User: What is the target, and what is its binding site like?

Expert: It is a DUF3310 domain-containing protein, possibly just one domain of it. The site is almost entirely helical, mixing nonpolar side chains with polar and charged ones.

User: Here is the target: MVNSPPHYNQGAVECIDAIQAQLTTEEFVGYLRGTIAKYNWRLMLKSDPHEDAQKMAWYQAKLIEVLSAE

And the starting binder, an 89-residue minibinder: DDLSDSDLSASLSSSLSHSDLMQIATRIWSEAFEKADVPLRRGELEAARYLDNIKESAISIVLRVVERGDRGAIREAIAEVREALDAFR

In silico complex, binder last:
Amino acid sequence: MVNSPPHYNQGAVECIDAIQAQLTTEEFVGYLRGTIAKYNWRLMLKSDPHEDAQKMAWYQAKLIEVLSAE
Amino acid sequence: DDLSDSDLSASLSSSLSHSDLMQIATRIWSEAFEKADVPLRRGELEAARYLDNIKESAISIVLRVVERGDRGAIREAIAEVREALDAFR
Repeated sequence: MVNSPPHYNQGAVECIDAIQAQLTTEEFVGYLRGTIAKYNWRLMLKSDPHEDAQKMAWYQAKLIEVLSAE
Repeated sequence: DDLSDSDLSASLSSSLSHSDLMQIATRIWSEAFEKADVPLRRGELEAARYLDNIKESAISIVLRVVERGDRGAIREAIAEVREALDAFR
């Protein structure tokens, strides 16, 4: 909870928001689809898939939001 | 939570484990994911949204499996999502 350097104090920018800002909408949709597919694949490989399933749900909700905004 | 007559009939067809149900749900998700490639590339957002609703339902099912939900109810939810995906062509 420490103050970040001045360049990072220009608002609450999360990692995903920074990624979105640097991509076109098409690229960001691809990033989301790829990330979700990664977690889907990992569900069958992990002995404890709970966290990966939660991440899938979170990224899928984001993807629906992007697609609904056009 | 008593099993209904329909649950007993459905659940005995193959005695699917939670792991088996997860595999089925992830496969449905993957099929919807693959089918979405064409409408996304063509900007057909209504079709993409239809498939995303199916993907969301499949993920909801995965969460129910991880939480050790009722297998009969999960199997019924899978059947409904499978039918919706098959209707897309």

How do they meet?

Expert: The binder's second helix lies along target V29 to P49, and its third mainly along target P49 to L67. All structures and binding effects here come from computation, not measurement. Each design makes replacements in the parent, the best binder so far, and is compared with it.

User: What do I59V and L63F do together?

Expert: Predicted affinity falls. In the parent, binder I59 rests against target M56, A57 and Q60, and binder L63 against target A53 and Q54. The new design has no reliable pose. Shrinking one side chain and enlarging the other may spoil a close fit, but their effects can't be separated.

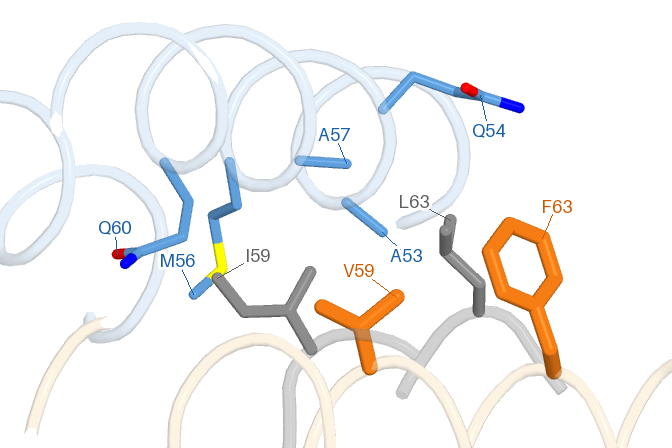
I59V and L63F overlaid on the parent's pose near target A53, M56 and Q60, with old side chains gray, new ones orange and target residues blue. Dashes in these pictures mark polar contacts in a single prediction; the discussion ignores those that don't recur across predictions.

User: How about S17T with K55Q?

Expert: This is a poorer predicted binder. Binder S17 lies in a loop without lasting target contact, while binder K55 sits near target R33, another positive charge. Glutamine should remove that repulsion, yet the pose becomes uncertain, so the contacts leave the result unexplained.

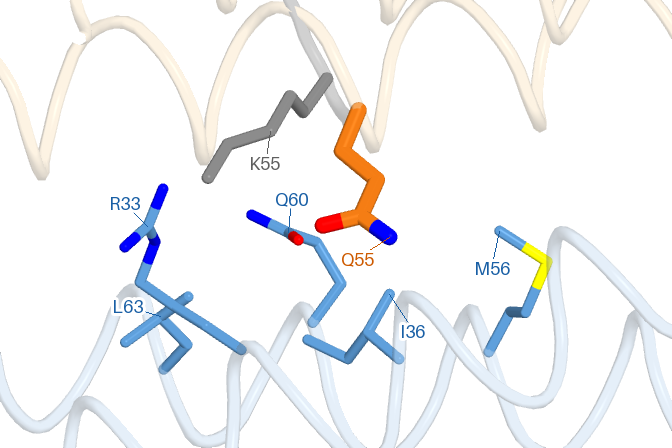
K55Q overlaid on the parent's pose near target R33 and Q60.

User: And V62I?

Expert: Predicted affinity rises, and this design becomes the parent. Isoleucine keeps valine's contact with target L43, and nearby binder V66 now also touches target A53. The extra carbon probably fills out this nonpolar patch.

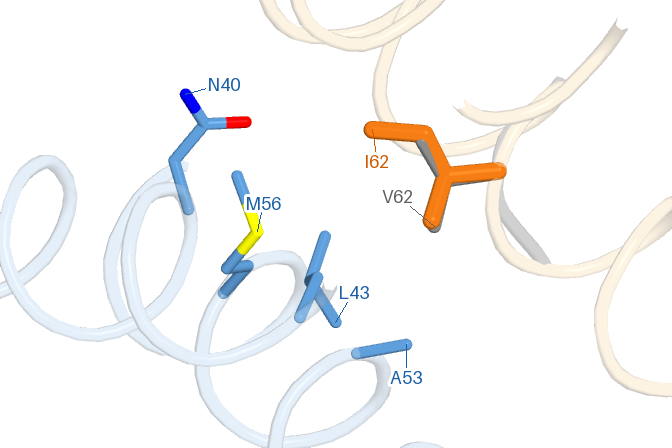
V62I with target L43, A53 and M56.

User: What happens with D52Y and K55L?

Expert: The design is predicted to bind much more weakly. Binder D52 hydrogen-bonds through its backbone to target Q60 and lies against target L63 and L67, and K55 is still near target R33. No dependable pose emerges with the replacements. Tyrosine may be too bulky here, though leucine could also be responsible.

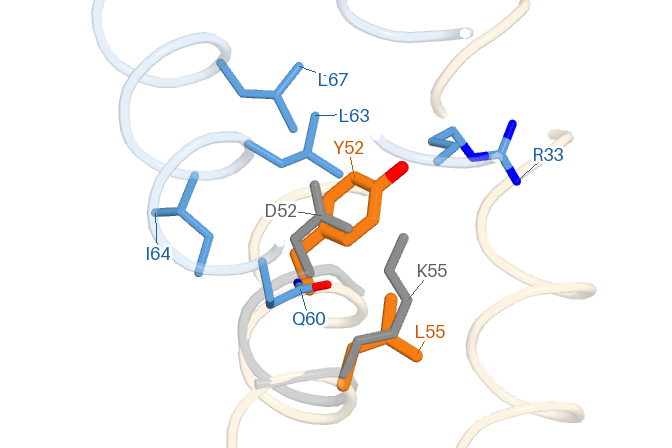
D52Y and K55L with target R33, Q60, L63 and L67.

User: What about D37T with L40G?

Expert: Predicted affinity falls sharply. In the parent, binder D37 only grazes target R33, while binder L40 covers target V29 and R33. The design's pose is unresolved. Glycine has no side chain to offer and tends to loosen helices, making it a plausible cause, but a potential charge partner for R33 disappears too.

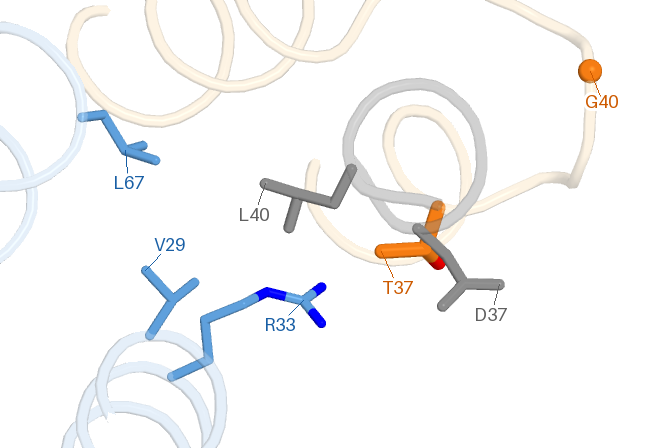
L40G and D37T overlaid on the parent's pose near target V29 and R33.

User: How does E56Y fare?

Expert: It is predicted to be harmful. Binder E56, in the third helix, lies across target Q60 and I64, and with tyrosine the binder can't be placed reliably. A rigid ring may fit there less easily than flexible glutamate.

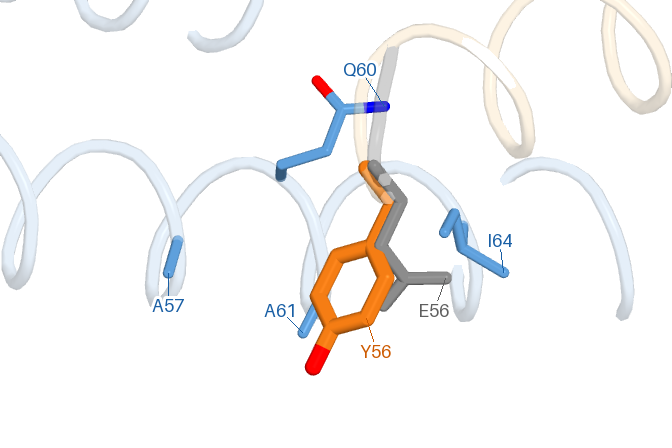
E56Y with target Q60, A61 and I64.

User: And F33D?

Expert: That gives a much poorer predicted binder, with no trustworthy pose. Binder F33 leans on target R33 and A37, and its backbone hydrogen-bonds to that arginine. Aspartate might seem a natural partner for a positive charge, but the ring's broad nonpolar surface appears to matter more.

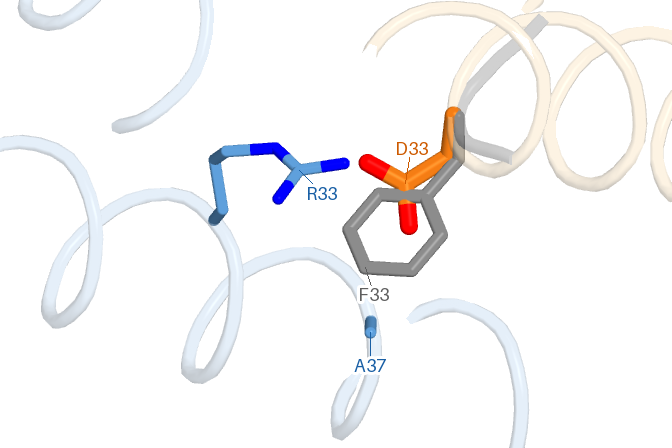
F33D overlaid on the parent's pose near target R33 and A37.

User: What does T26S do?

Expert: The design is predicted to bind more tightly and is the new parent. Threonine simply rests against target N40, whereas serine hydrogen-bonds to it. Binder I62 also gains contact with target M56, though binder D52 loses target L67. Dropping the methyl group may free the hydroxyl to face the asparagine.

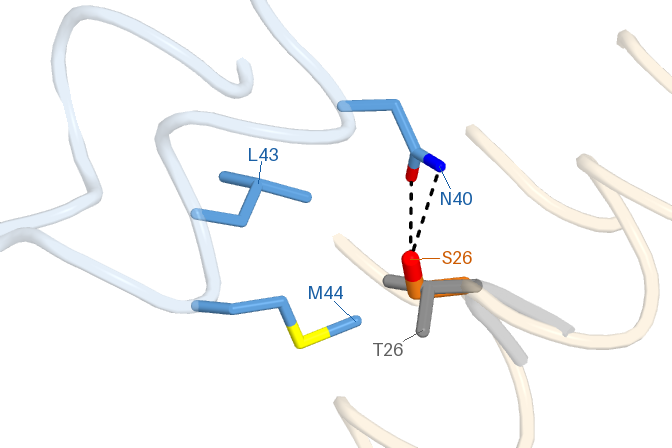
T26S with target N40, L43 and M44.

User: What about R49L with D52A?

Expert: Predicted affinity falls a long way. In this parent, binder R49 has no persistent target contact, and binder D52 hydrogen-bonds to target Q60. Alanine can't make a side-chain hydrogen bond, but with two replacements and an uncertain pose, the cause stays open.

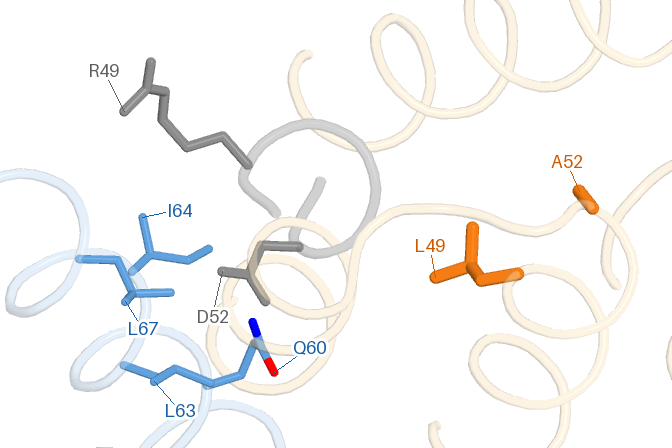
D52A and R49L overlaid on the parent's pose near target Q60, I64 and L67.

User: And K55Q by itself?

Expert: It is predicted to be very harmful. The positive charge near target R33 is gone, but no convincing pose remains. Relieving that repulsion is evidently not enough in this parent, and the contacts don't say why.

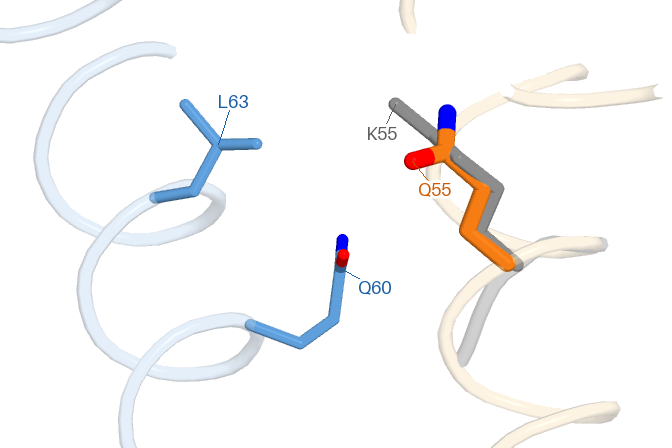
K55Q overlaid on the parent's pose near target Q60 and L63.

User: How do F33D and R49L do together?

Expert: This design is predicted to bind far more weakly, and its placement is unclear. The binder gives up the ring against target R33 and A37, plus an arginine with no stable contact. F33D alone was very costly in an earlier parent, so it could account for this without R49L.

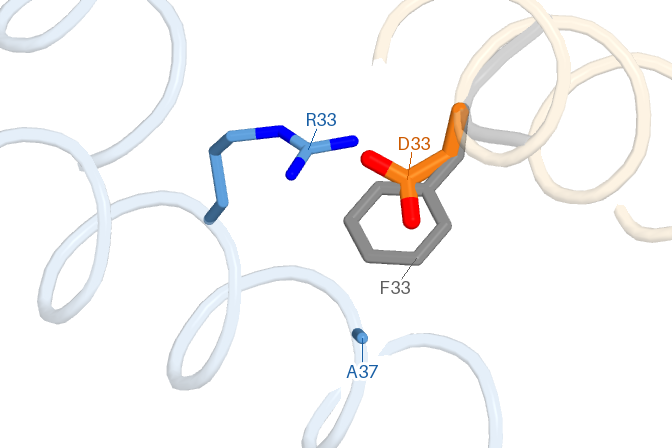
F33D overlaid on the parent's pose near target R33 and A37.

User: What about R82L?

Expert: Predicted affinity falls. Binder position 82 is in the fourth helix, and neither arginine nor leucine holds a target contact there. The interface offers no explanation, although an effect on the binder's own fold is possible.

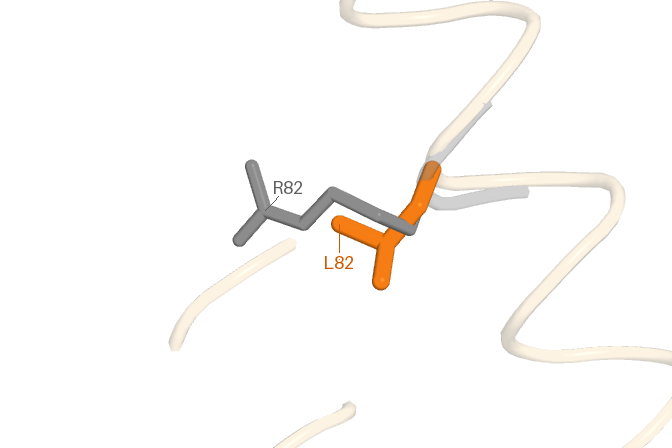
R82L, with no target residue close enough to draw.

User: And S26L with D52A?

Expert: The result is a far poorer predicted binder. Leucine trades the hydrogen bond to target N40 for contact with target M44. Binder A52 bonds to target Q60 through its backbone and touches target I64.

Elsewhere, binder D37 gains a salt bridge to target R33, and binder L40 reaches target V29. However, binder S30 loses its bond to target N40, binder M22 leaves target P49, and binder W29 leaves target M56. Leucine may be shifting the second helix, though it isn't tested alone.

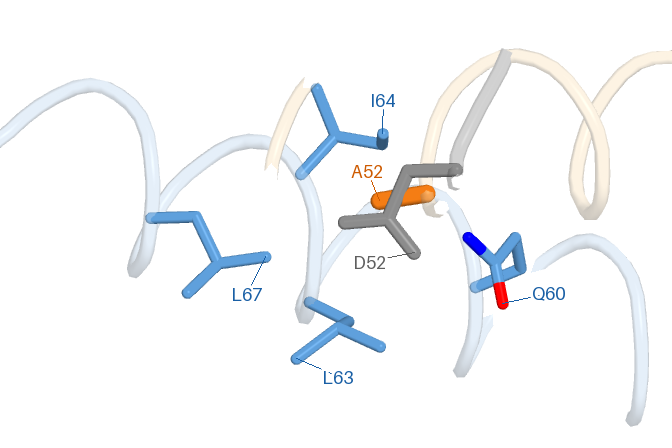
D52A with target Q60, L63, I64 and L67.

User: What does Q23E do?

Expert: It is predicted to be harmless, with no clear gain, so the parent stays. Glutamine and glutamate both lie against target M44. Their similar shapes probably matter more here than the charge.

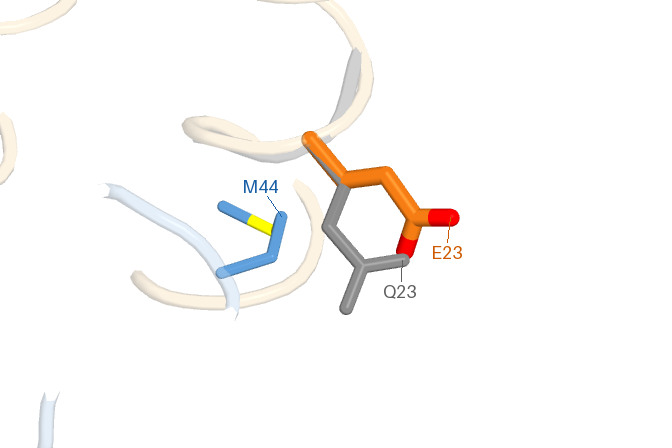
Q23E with target M44.

User: How about M22A?

Expert: The design is predicted to bind more weakly. Binder M22 reaches target L43 and P49, while alanine merely brushes target M44. Binder I62 and V66 also lose target M56 and A53, respectively. A new salt bridge from binder D37 to target R33 apparently can't make up for the lost nonpolar packing.

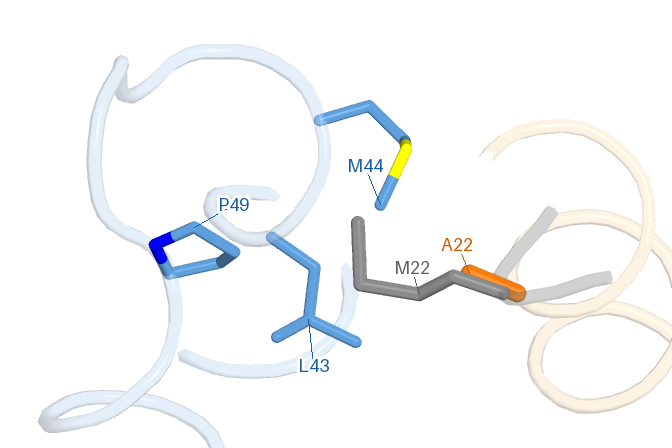
M22A with target L43, M44 and P49.

User: And I59T?

Expert: Predicted affinity falls steeply. Threonine touches the same target residues as isoleucine: M56, A57 and Q60. The design even adds hydrogen bonds from binder W29 to target Q60 and from binder V66's backbone to target H50, while binder D52 regains target L67. Those contacts don't explain the drop. A smaller, polar side chain probably suits this largely nonpolar spot poorly.

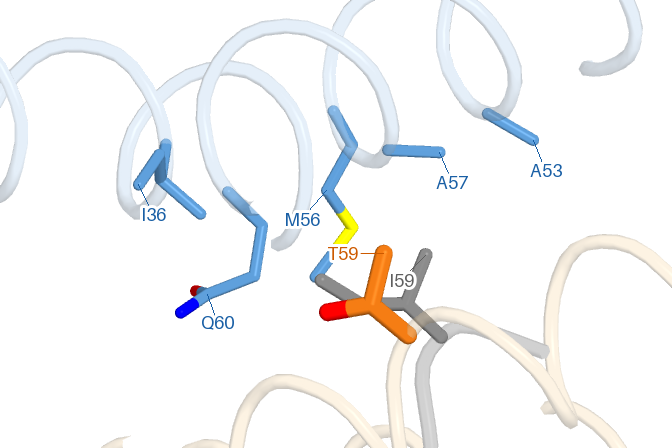
I59T with target M56, A57 and Q60.

User: What happens with F33I and L45E?

Expert: Together they are predicted to be very harmful, and no firm pose results. In the parent, binder F33 lies on target R33 and A37, and binder L45 on target E70. Isoleucine may be a poor substitute for a flat ring, and the new glutamate could repel E70. Either could be responsible.

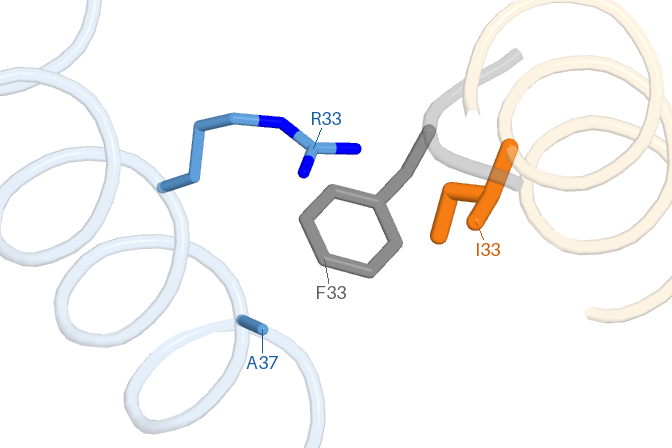
F33I overlaid on the parent's pose near target R33 and A37.

User: What about M22F with Q23E?

Expert: This design is a much poorer predicted binder, with a doubtful pose. Binder M22 normally meets target L43 and P49, and binder Q23 meets target M44. Since Q23E alone changes little, phenylalanine is the likelier cause, perhaps because it can't bend into the space methionine fills.

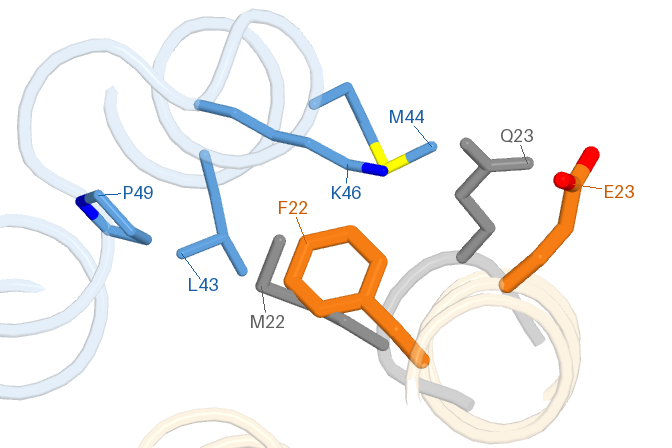
M22F and Q23E with target L43, M44 and P49.

User: And D52A with K55Q?

Expert: Predicted affinity rises greatly, and both replacements are kept. Binder A52 hydrogen-bonds to target Q60 through its backbone, in place of aspartate's bond. Binder Q55 sheds the positive charge near target R33, and both rests on and hydrogen-bonds to Q60.

Binder W29 also bonds to Q60, binder S26 adds a backbone bond to target N40, and binder L40 gains target V29. Binder F33 and V66 lose target A37 and A53, respectively.

K55Q alone is predicted to harm this same parent badly, and D52A's other pairings also fare poorly, so the combination appears to matter. Perhaps removing aspartate clears the way for glutamine to reach Q60, or removing both charges avoids leaving one unpaired.

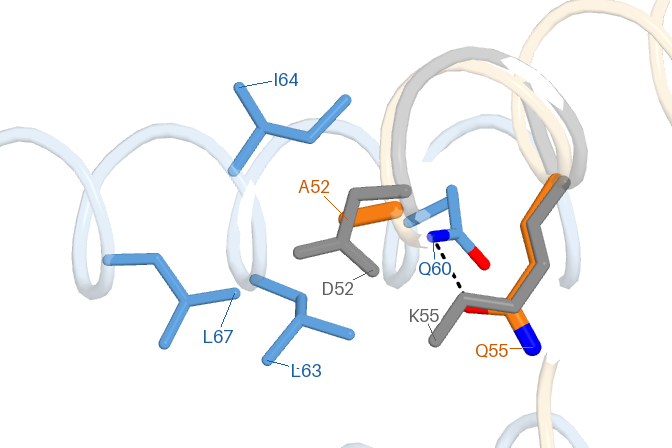
D52A and K55Q with target Q60, L63, I64 and L67.

User: Which design is best overall?

Expert: The one carrying T26S, D52A, K55Q and V62I. It has a confidently modelled interface and is predicted to bind far more tightly than the starting binder.

Its sequence is: DDLSDSDLSASLSSSLSHSDLMQIASRIWSEAFEKADVPLRRGELEAARYLANIQESAISIILRVVERGDRGAIREAIAEVREALDAFR

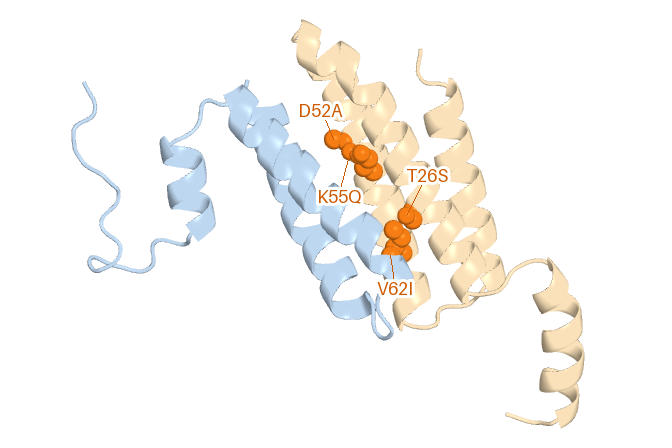
The whole final complex, with the target pale blue, the binder pale orange and side chains that differ from the start as orange spheres.

User: So what does this target want from a binder?

Expert: The predictions favor closely fitted nonpolar side chains around two polar target residues, N40 and Q60. For packing, they favor flexible methionine at binder 22 by target P49, phenylalanine at 33 against target R33, isoleucine at 59 over target M56 and A57, and isoleucine at 62 against target L43. Binder W29, L40, L63 and V66 complete that surface, though none is tested alone.

At target N40, they favor a small hydrogen-bonding serine at binder 26, alongside binder S30. At target Q60, they favor alanine at binder 52 and glutamine at 55, introduced together.

They argue against alanine or a ring at binder 22, aspartate at 33, tyrosine at 56, threonine at 59, and neutralizing K55 while D52 remains. Even away from the interface, binder R82 is better kept than changed to leucine.